Designing an antibody Fv against a GNAT family acetyltransferase

The starting design was an antibody Fv with no reliably predicted position on its target, a GNAT family acetyltransferase from Oscillospiraceae. Every structure and binding effect described here was computed, not measured.

Target: MFDMQKLVYFTEGNRFAGSHSEGGGLIRYRVEPDRENEKLLAWCWHEDLCFERAKEKSEESFPLTQEGLDALVLWLQERFEEHT

Starting design: VH: QVQLTESGPGLVAPSQSLSITCTVSGFSLTSHRVHWVRQPPGKGLEWLVVIGAVGNAKYNSALKSRLSISKDNSKSQVFLKMNSLQTDDTAMYYCARDTSMDYWGQGTTLTVSS VL: DIELTQSPATLSVTPGDSVSLSCRASQSISIVLHWYQQKSHESPRLLIKYASFLHSGIPSRFSGSGSGTDFTLSINSVETEDFGMYFCQQSKSWPTTFGGGTKLEIK

Computed backbone of the complex, before any changes:
């Protein structure tokens, strides 16, 4: 299970960064609310570098809702499985 | 910007093999997956296969015995091969980026006919 | 495999009408459903991702709703360029699958 904050964390304007490693694979990710457009912005990458230094990031957006957050976590799982 | 372009033989005889190429630009094949989707004339969309950033693939089970996918990251090319073609494989073949398919190529027509 | 059933198969409308297109999944897919438009002789174009998120560059007259098994694409005040085919796609589970499509036509 990927480490993630509750929806209210994002509806209050907070950003989150996390990582998951398993079987020699690595994914790092960043999630930010865009409250003006009511969405969650997500980035993930497989380099062991911070957001600013990573060169190959995947980007996606989801609705700023519980269903959107759940889909974001599924997307992170998919990106990790693809890379391992 | 982001672009995908399919190229293929156009016309192929039954029982032969299809080889088509998706050439991409504006993104890296090491960071995005590429799907192949086909559309028979006047019909809907059928997902065929995906190749992921690390080269792992998932196939439509009904077609898996006849399909193979590979890529060359340095040439920004994805390759689809389909064996034992039949007339009902006649379709437009598209490549598309990522699973929410935010970019599609223009497609390449395959006609399987004697 | 998750089957997507789109209805109606054909929807005939006059420009300016508002319409809704249905996509129903054979099992819950949460919100992991995407909508595409395909005009004659063109490639599909992503309209909406994750049930309700409007893709960049798509006019605001398009909107999506739903979760679980029942999903709707709505077009407020159809314009002449909106006629064509509309497909839904689920990506909750492998294999990813498409609905059979709805044809939006003038009349």
């Amino acid at each position: 299970m990927f480490d993630m904050q509750k929806l209210v964390y994002f509806t209050e304007g907070n950003r989150f960064a996390g990582s998951h490693s398993e079987g020699g694979g690595l994914i790092r990710y960043r999630v930010e609310p865009d409250r003006e457009n009511e969405k969650l912005l997500a980035w993930c990458w497989h380099e062991d570098l911070c957001f600013e230094r990573a060169k190959e990031k995947s980007e996606e957006s989801f609705p700023l809702t519980q269903e959107g957050l759940d889909a974001l976590v599924l997307w992170l799982q998919e990106r990790f499985e693809e890379h391992t | 910007q982001v672009q995908l372009t399919e190229s293929g033989p156009g016309l192929v005889a039954p029982s032969q093999s299809l080889s088509i190429t998706c050439t991409v630009s504006g993104f890296s094949l090491t960071s995005h997956r590429v799907h192949w989707v086909r559309q028979p004339p006047g019909k809907g969309l059928e997902w065929l296969v995906v190749i992921g950033a690390v080269g792992n693939a998932k196939y439509n089970s009904a077609l898996k015995s006849r399909l193979s996918i590979s890529k060359d990251n340095s040439k920004s090319q994805v390759f689809l091969k389909m064996n034992s073609l039949q007339t009902d494989d006649t379709a437009m073949y598209y490549c598309a980026r990522d699973t929410s398919m935010d970019y599609w190529g223009q497609g390449t027509t395959l006609t399987v006919s004697s | 495999d998750i089957e997507l059933t789109q209805s109606p198969a054909t929807l005939s409308v006059t420009p300016g009408d508002s319409v809704s297109l249905s996509c129903r999944a054979s099992q819950s897919i949460s919100i992991v459903l995407h909508w595409y438009q395909q005009k004659s002789h063109e490639s599909p174009r992503l309209l909406i991702k994750y049930a309700s998120f409007l893709h960049s560059g798509i006019p605001s007259r398009f909107s999506g709703s739903g979760s679980g098994t029942d999903f709707t694409l709505s077009i407020n005040s159809v314009e002449t360029e909106d006629f064509g085919m509309y497909f839904c796609q689920q990506s909750k589970s492998w294999p990813t699958t498409f609905g059979g499509g709805t044809k939006l036509e003038i009349k």

Residues are numbered sequentially along each chain, not by an antibody convention. Each trial was built on the best design so far, the incumbent, and compared with it.

Trial 1. Light-chain I31P/Y50P put prolines into CDR-L1 and CDR-L2, where neither original residue had a known partner. The calculation disfavored the pair. The Fv remained unplaced, so contacts offered no explanation, although proline can distort a loop by restricting its backbone.

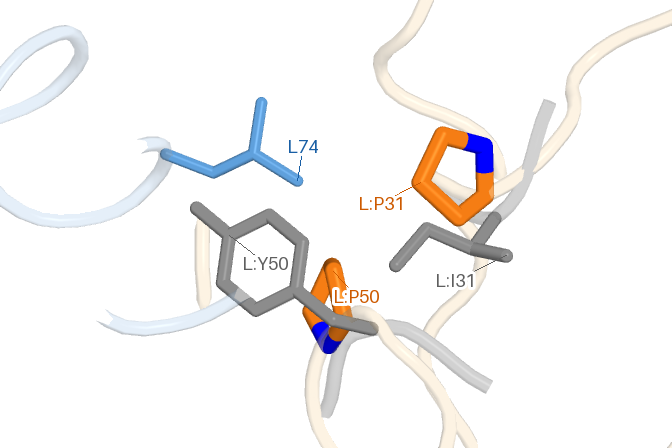
Light-chain I31P/Y50P near target L74, with the old binder overlaid on the new pose; in the close-ups, old side chains are gray, new ones orange and target residues blue. The close-ups each come from a single predicted structure, whose polar contacts are dashed; the description keeps to bonds found in a majority of the models.

Trial 2. Heavy-chain S100D added an acid to CDR-H3, and light-chain Y50R exchanged an aromatic ring for a positive charge. Neither old residue had an assignable contact. This combination was disfavored, and no dependable pose emerged to show why.

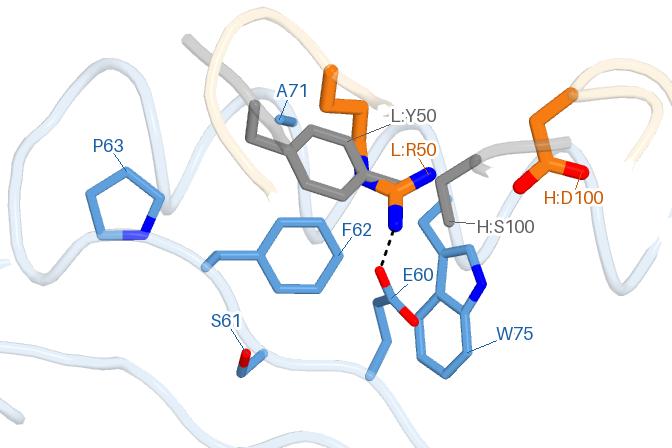
Light-chain Y50R and heavy-chain S100D with target E60 to P63, A71 and W75.

Trial 3. Heavy-chain R33K kept the charge at a CDR-H1 position, while light-chain F53W enlarged a CDR-L2 ring, both at sites without established partners. The calculation preferred the incumbent. Placement stayed uncertain, and the cost could not be traced to either change.

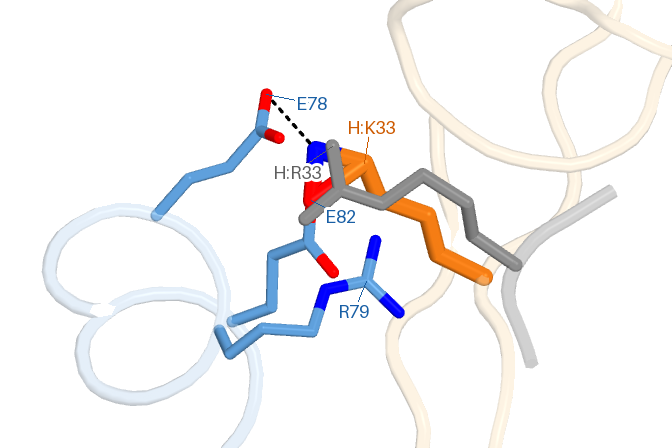
Heavy-chain R33K with target E78, R79 and E82.

Trial 4. Heavy-chain G52A added a methyl group to CDR-H2, alongside light-chain Y50R; what the old residues faced was unknown. The variant was disfavored by the calculation and yielded no interpretable interface.

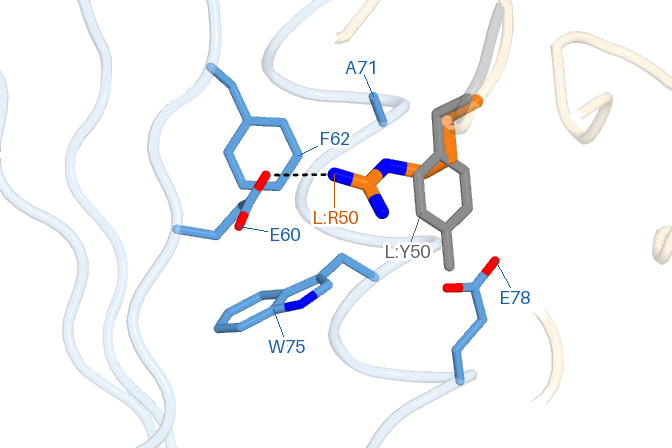
Light-chain Y50R with target E60, F62, A71, W75 and E78, the old binder overlaid on the new pose.

Trial 5. Light-chain S30D/F53L made CDR-L1 more acidic and swapped the CDR-L2 phenylalanine for an aliphatic side chain, again with no known contacts at stake. The calculation was essentially indifferent. The pose remained unresolved, and the incumbent stayed.

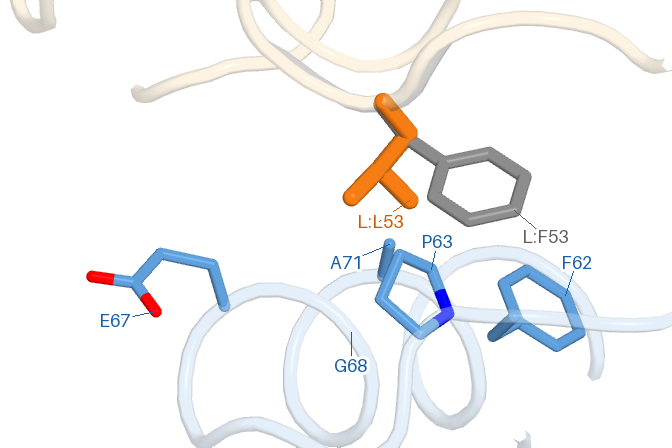
Light-chain F53L with target F62, P63, E67, G68 and A71, the old binder overlaid on the new pose.

Trial 6. Heavy-chain S28R/N56D/T99L altered all three heavy-chain loops and came with light-chain S52T. None of the replaced residues had a defined partner. The set was disfavored, for reasons the still uncertain pose could not reveal.

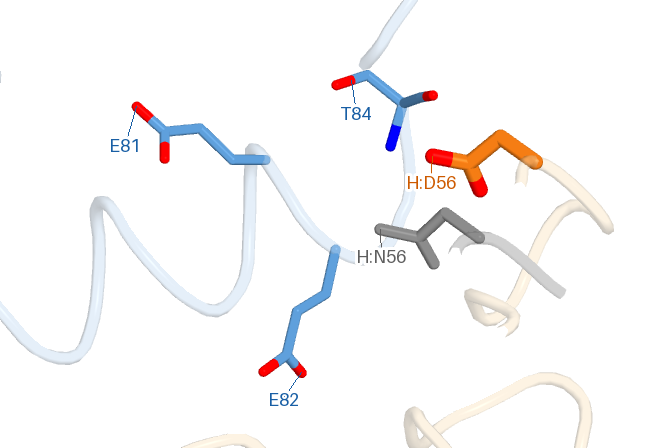
Heavy-chain N56D with target E81, E82 and T84.

Trial 7. Heavy-chain N56P in CDR-H2 was paired with light-chain V32L in CDR-L1, two positions with no contacts yet assigned. The result was about level with the incumbent, which was retained. Light-chain L32 lay against target L74, while heavy-chain P56 found no lasting partner. That hydrophobic contact evidently brought no net advantage.

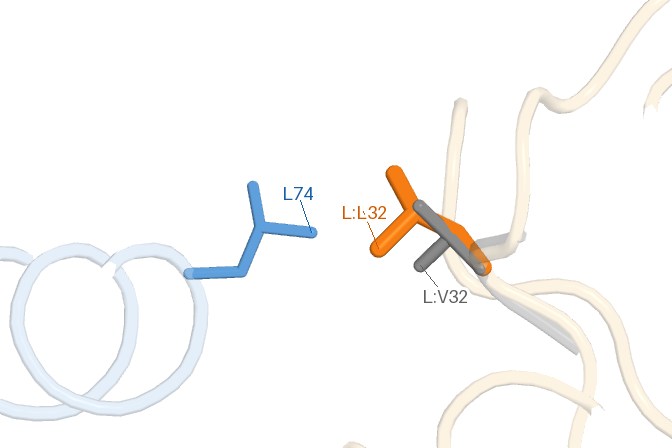
Light-chain V32L with target L74, the old binder overlaid on the new pose.

Trial 8. Heavy-chain S31T added a methyl group in CDR-H1, and light-chain I31E replaced a hydrophobic residue with an acid. Neither original could be located against the target. The calculation disfavored these changes and gave no settled pose to explain them.

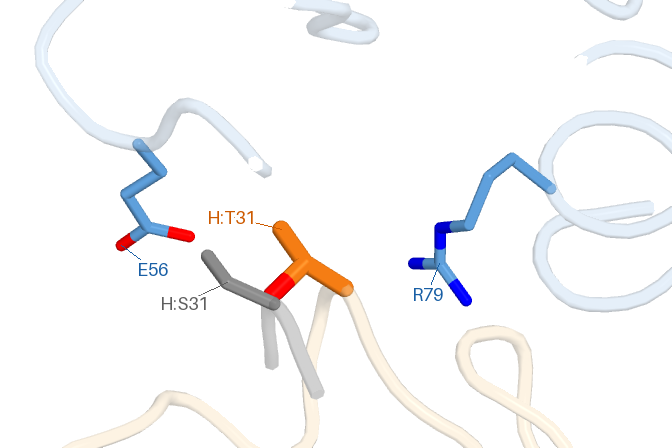
Heavy-chain S31T with target E56 and R79.

Trial 9. Heavy-chain S28T/R33F/T99V made CDR-H1 and CDR-H3 more hydrophobic, together with light-chain Y50R, all at positions lacking known partners. This too was disfavored, with the Fv still unplaced. Light-chain R50 had appeared only in disfavored variants, but always with other changes.

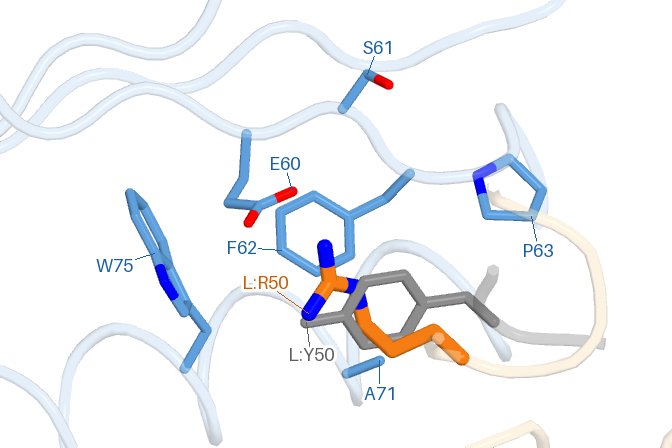
Light-chain Y50R with target E60 to P63, A71 and W75.

Trial 10. Heavy-chain H32Y in CDR-H1 and light-chain F53V in CDR-L2 replaced two rings with no established contacts. The calculation strongly favored the pair, which became the incumbent. In the now defined pose, heavy-chain Y32 rested on target S58 and hydrogen-bonded to the E59 backbone. Light-chain V53 nestled against target K39, F62 and P63. A tyrosine reaching the strand's backbone and a compact hydrophobe further along it may have fixed the orientation, although their contributions were not separated.

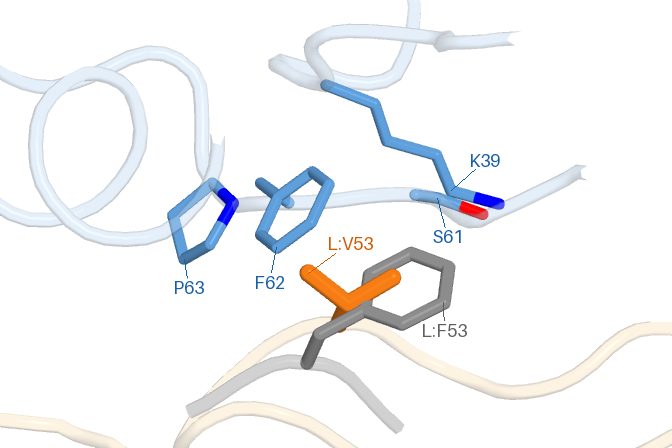
Light-chain F53V with target K39, S61, F62 and P63.

Trial 11. Next came heavy-chain S31E/Y32K/N56L/S100L. S31 had hydrogen-bonded to target E56 and S58, Y32 had engaged target S58 and E59, N56 had grazed target E82, and S100 had hydrogen-bonded to target E60. The calculation showed no clear preference, so the incumbent stood. Heavy-chain E31 and K32 sat near like charges, target E56 and R79 respectively, and the leucines touched little or nothing. New contacts from heavy-chain R33 and V54 to target E82 may have compensated, but the contacts alone did not explain such tolerance.

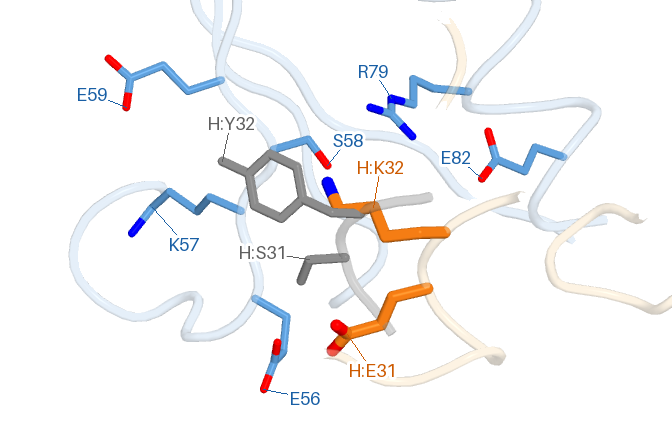
Heavy-chain S31E/Y32K with target E56 to E59, R79 and E82.

Trial 12. Heavy-chain A53P changed a CDR-H2 residue whose backbone hydrogen-bonded to target E82, and light-chain I31L changed one lying on target P63 and E67. The pair was heavily disfavored. Heavy-chain P53 leaned on target E82 and H83, light-chain L31 moved to target L74, and heavy-chain R33 lost its salt bridge to target E78. Light-chain Y50 also reached target L74, suggesting that the light chain had slid along the helix into a poorer fit.

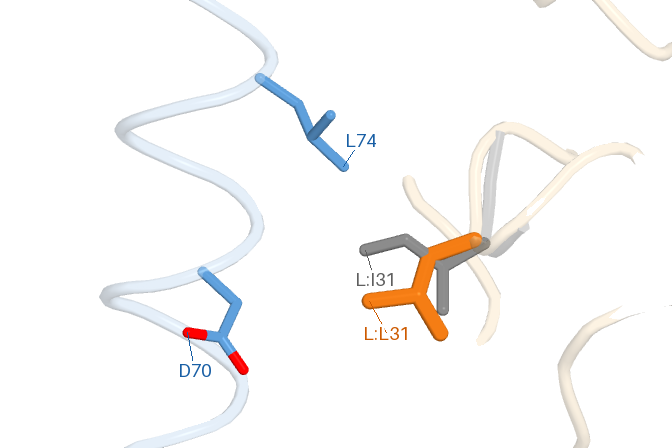
Light-chain I31L with target D70 and L74, the old binder overlaid on the new pose.

Trial 13. Heavy-chain S28V/T30R/S31Y/N56E replaced T30 and S31, both hydrogen-bonded to target E56, and S28 and N56, which only brushed target E56 and E82 respectively. The calculation disfavored this by a wide margin. Heavy-chain V28 and Y31 lay against target E56, Y31 also met target H83, R30 scarcely reached that histidine, and E56 of the heavy chain had no steady partner. Heavy-chain Y32, A53 and V54 lost contacts too, so the bulkier CDR-H1 may have unseated its neighbors.

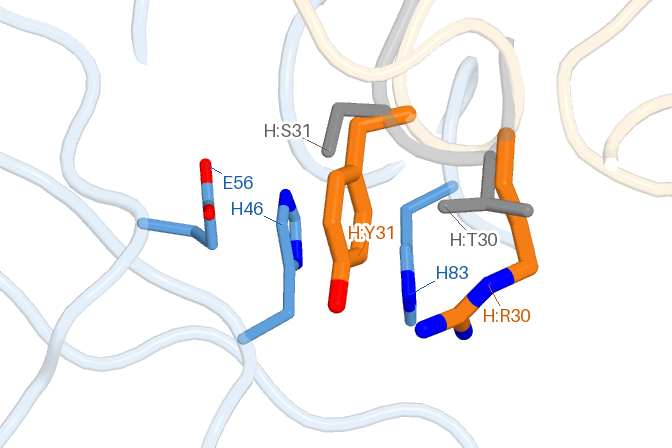
Heavy-chain T30R/S31Y with target H46, E56 and H83, the old binder overlaid on the new pose.

Trial 14. In heavy-chain S31L/A53P/V54K/T99S, the changes fell on the serine bonded to target E56 and S58, the alanine bonded to target E82, a valine resting on target E82 and H83, and a threonine with no lasting contact. The set was favored and became the incumbent. Heavy-chain L31 spread across target E56, K57 and S58, P53 lay on target E82, and K54 hydrogen-bonded to the backbone of target E81 and T84; S99 stayed free. Leucine's packing and lysine's reach to the acidic C-terminus plausibly outweighed the lost hydrogen bonds, including those from heavy-chain T30 and S100. Proline's presence here also showed that it was not prohibitive in itself, raising suspicion of light-chain I31L in trial 12.

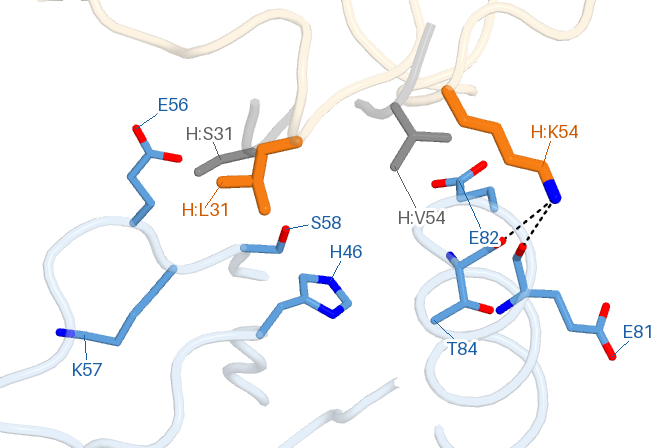
Heavy-chain S31L/V54K with target E56 to S58, E81, E82 and T84.

Trial 15. Heavy-chain R33N/D98G removed two charges. R33 had formed salt bridges with target E78 and E82 but sat near target R79; D98, in CDR-H3, had paired with target R79 but sat near target E60. The calculation favored the double change, and it was carried forward. Heavy-chain N33 hydrogen-bonded to target E82, G98 made no persistent contact, and light-chain I31 gained target A71, though light-chain Y50 left target P63. On this mixed-charge surface, relieving repulsion and the cost of burying charges may have been worth more than the salt bridges.

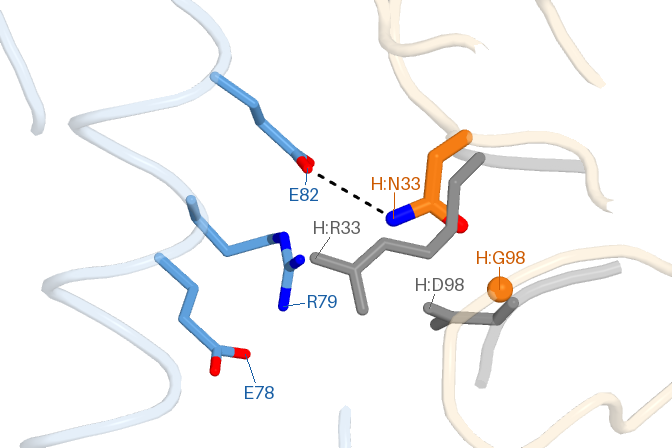
Heavy-chain R33N/D98G with target E78, R79 and E82.

Trial 16. Heavy-chain T30S trimmed a residue hydrogen-bonded to target E56 and H83, while light-chain Y50G removed a ring lying across target E60, F62 and A71. The variant was strongly disfavored by the calculation. The pose changed: heavy-chain S30 kept only target E56, and light-chain G50 merely skimmed target L74. Losing the ring that spanned strand and helix was the likelier cause, though it was not tested alone.

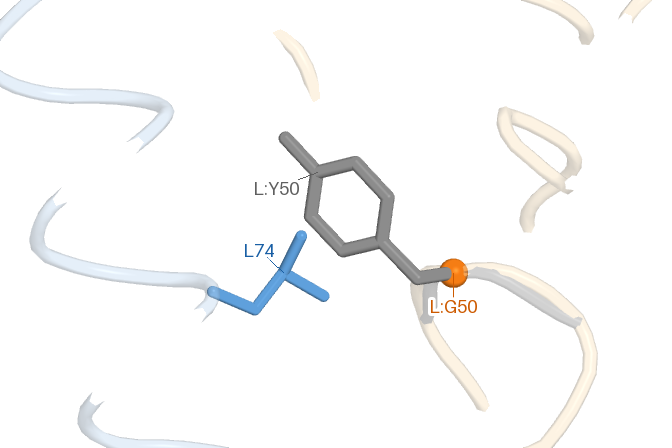
Light-chain Y50G with target L74, the old binder overlaid on the new pose.

Trial 17. Heavy-chain P53D put an acid where proline had rested on target E82, and light-chain Y50L replaced the tyrosine covering target E60, F62 and A71. The calculation came down heavily against them. Heavy-chain D53 formed a salt bridge with target R79 and hydrogen bonds to target E82 and H83, but brought its charge close to E82. Light-chain L50 reached only target F62 and P63, and light-chain I31 lost target A71. Repulsion and a weaker hold on the helix probably outweighed the added polar contacts.

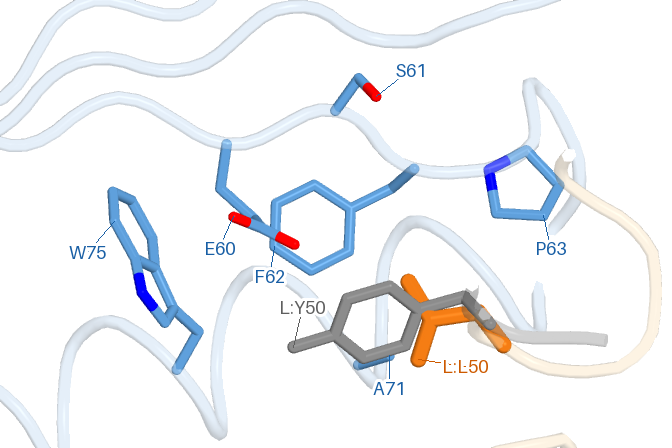
Light-chain Y50L with target E60 to P63, A71 and W75.

The best design overall came from trial 15, carrying heavy-chain S31L/H32Y/R33N/A53P/V54K/D98G/T99S and light-chain F53V. It was strongly favored over the start and had a confidently predicted interface.

Final design: VH: QVQLTESGPGLVAPSQSLSITCTVSGFSLTLYNVHWVRQPPGKGLEWLVVIGPKGNAKYNSALKSRLSISKDNSKSQVFLKMNSLQTDDTAMYYCARGSSMDYWGQGTTLTVSS VL: DIELTQSPATLSVTPGDSVSLSCRASQSISIVLHWYQQKSHESPRLLIKYASVLHSGIPSRFSGSGSGTDFTLSINSVETEDFGMYFCQQSKSWPTTFGGGTKLEIK

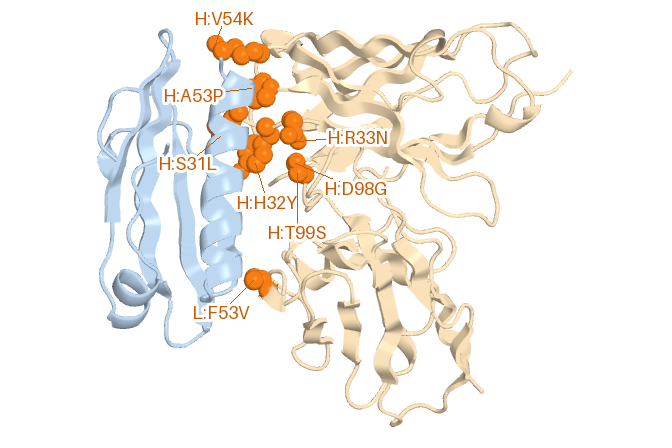
The final complex, with the target pale blue, the binder pale orange and side chains that differ from the start as orange spheres.

The predictions favor a binder that spans the target's S58 to P63 strand and its C-terminal helix. On the light chain, that means a compact hydrophobe, V53, against target K39, F62 and P63; an aromatic Y50 across target E60, F62 and A71; and branched I31 on target P63, E67 and A71. Framework K49 of that chain supplies a salt bridge to target E60.

On the heavy chain, they favor a small hydrogen-bonding T30 between target E56 and H83, aliphatic L31 over target E56 to S58, and neutral, polar N33 at target E82. P53 and the long side chain of K54 rest on target E82 and H83 respectively. Heavy-chain Y32 arrived with the defined pose, but was not among the final interface contacts.

The predictions argue against replacing light-chain Y50 or I31, crowding heavy-chain positions 30 and 31 with arginine and tyrosine, and placing charges among target E78, R79 and E82, where attraction to one residue tends to bring repulsion from another. Because every trial combined changes, these preferences for individual positions remain inferences.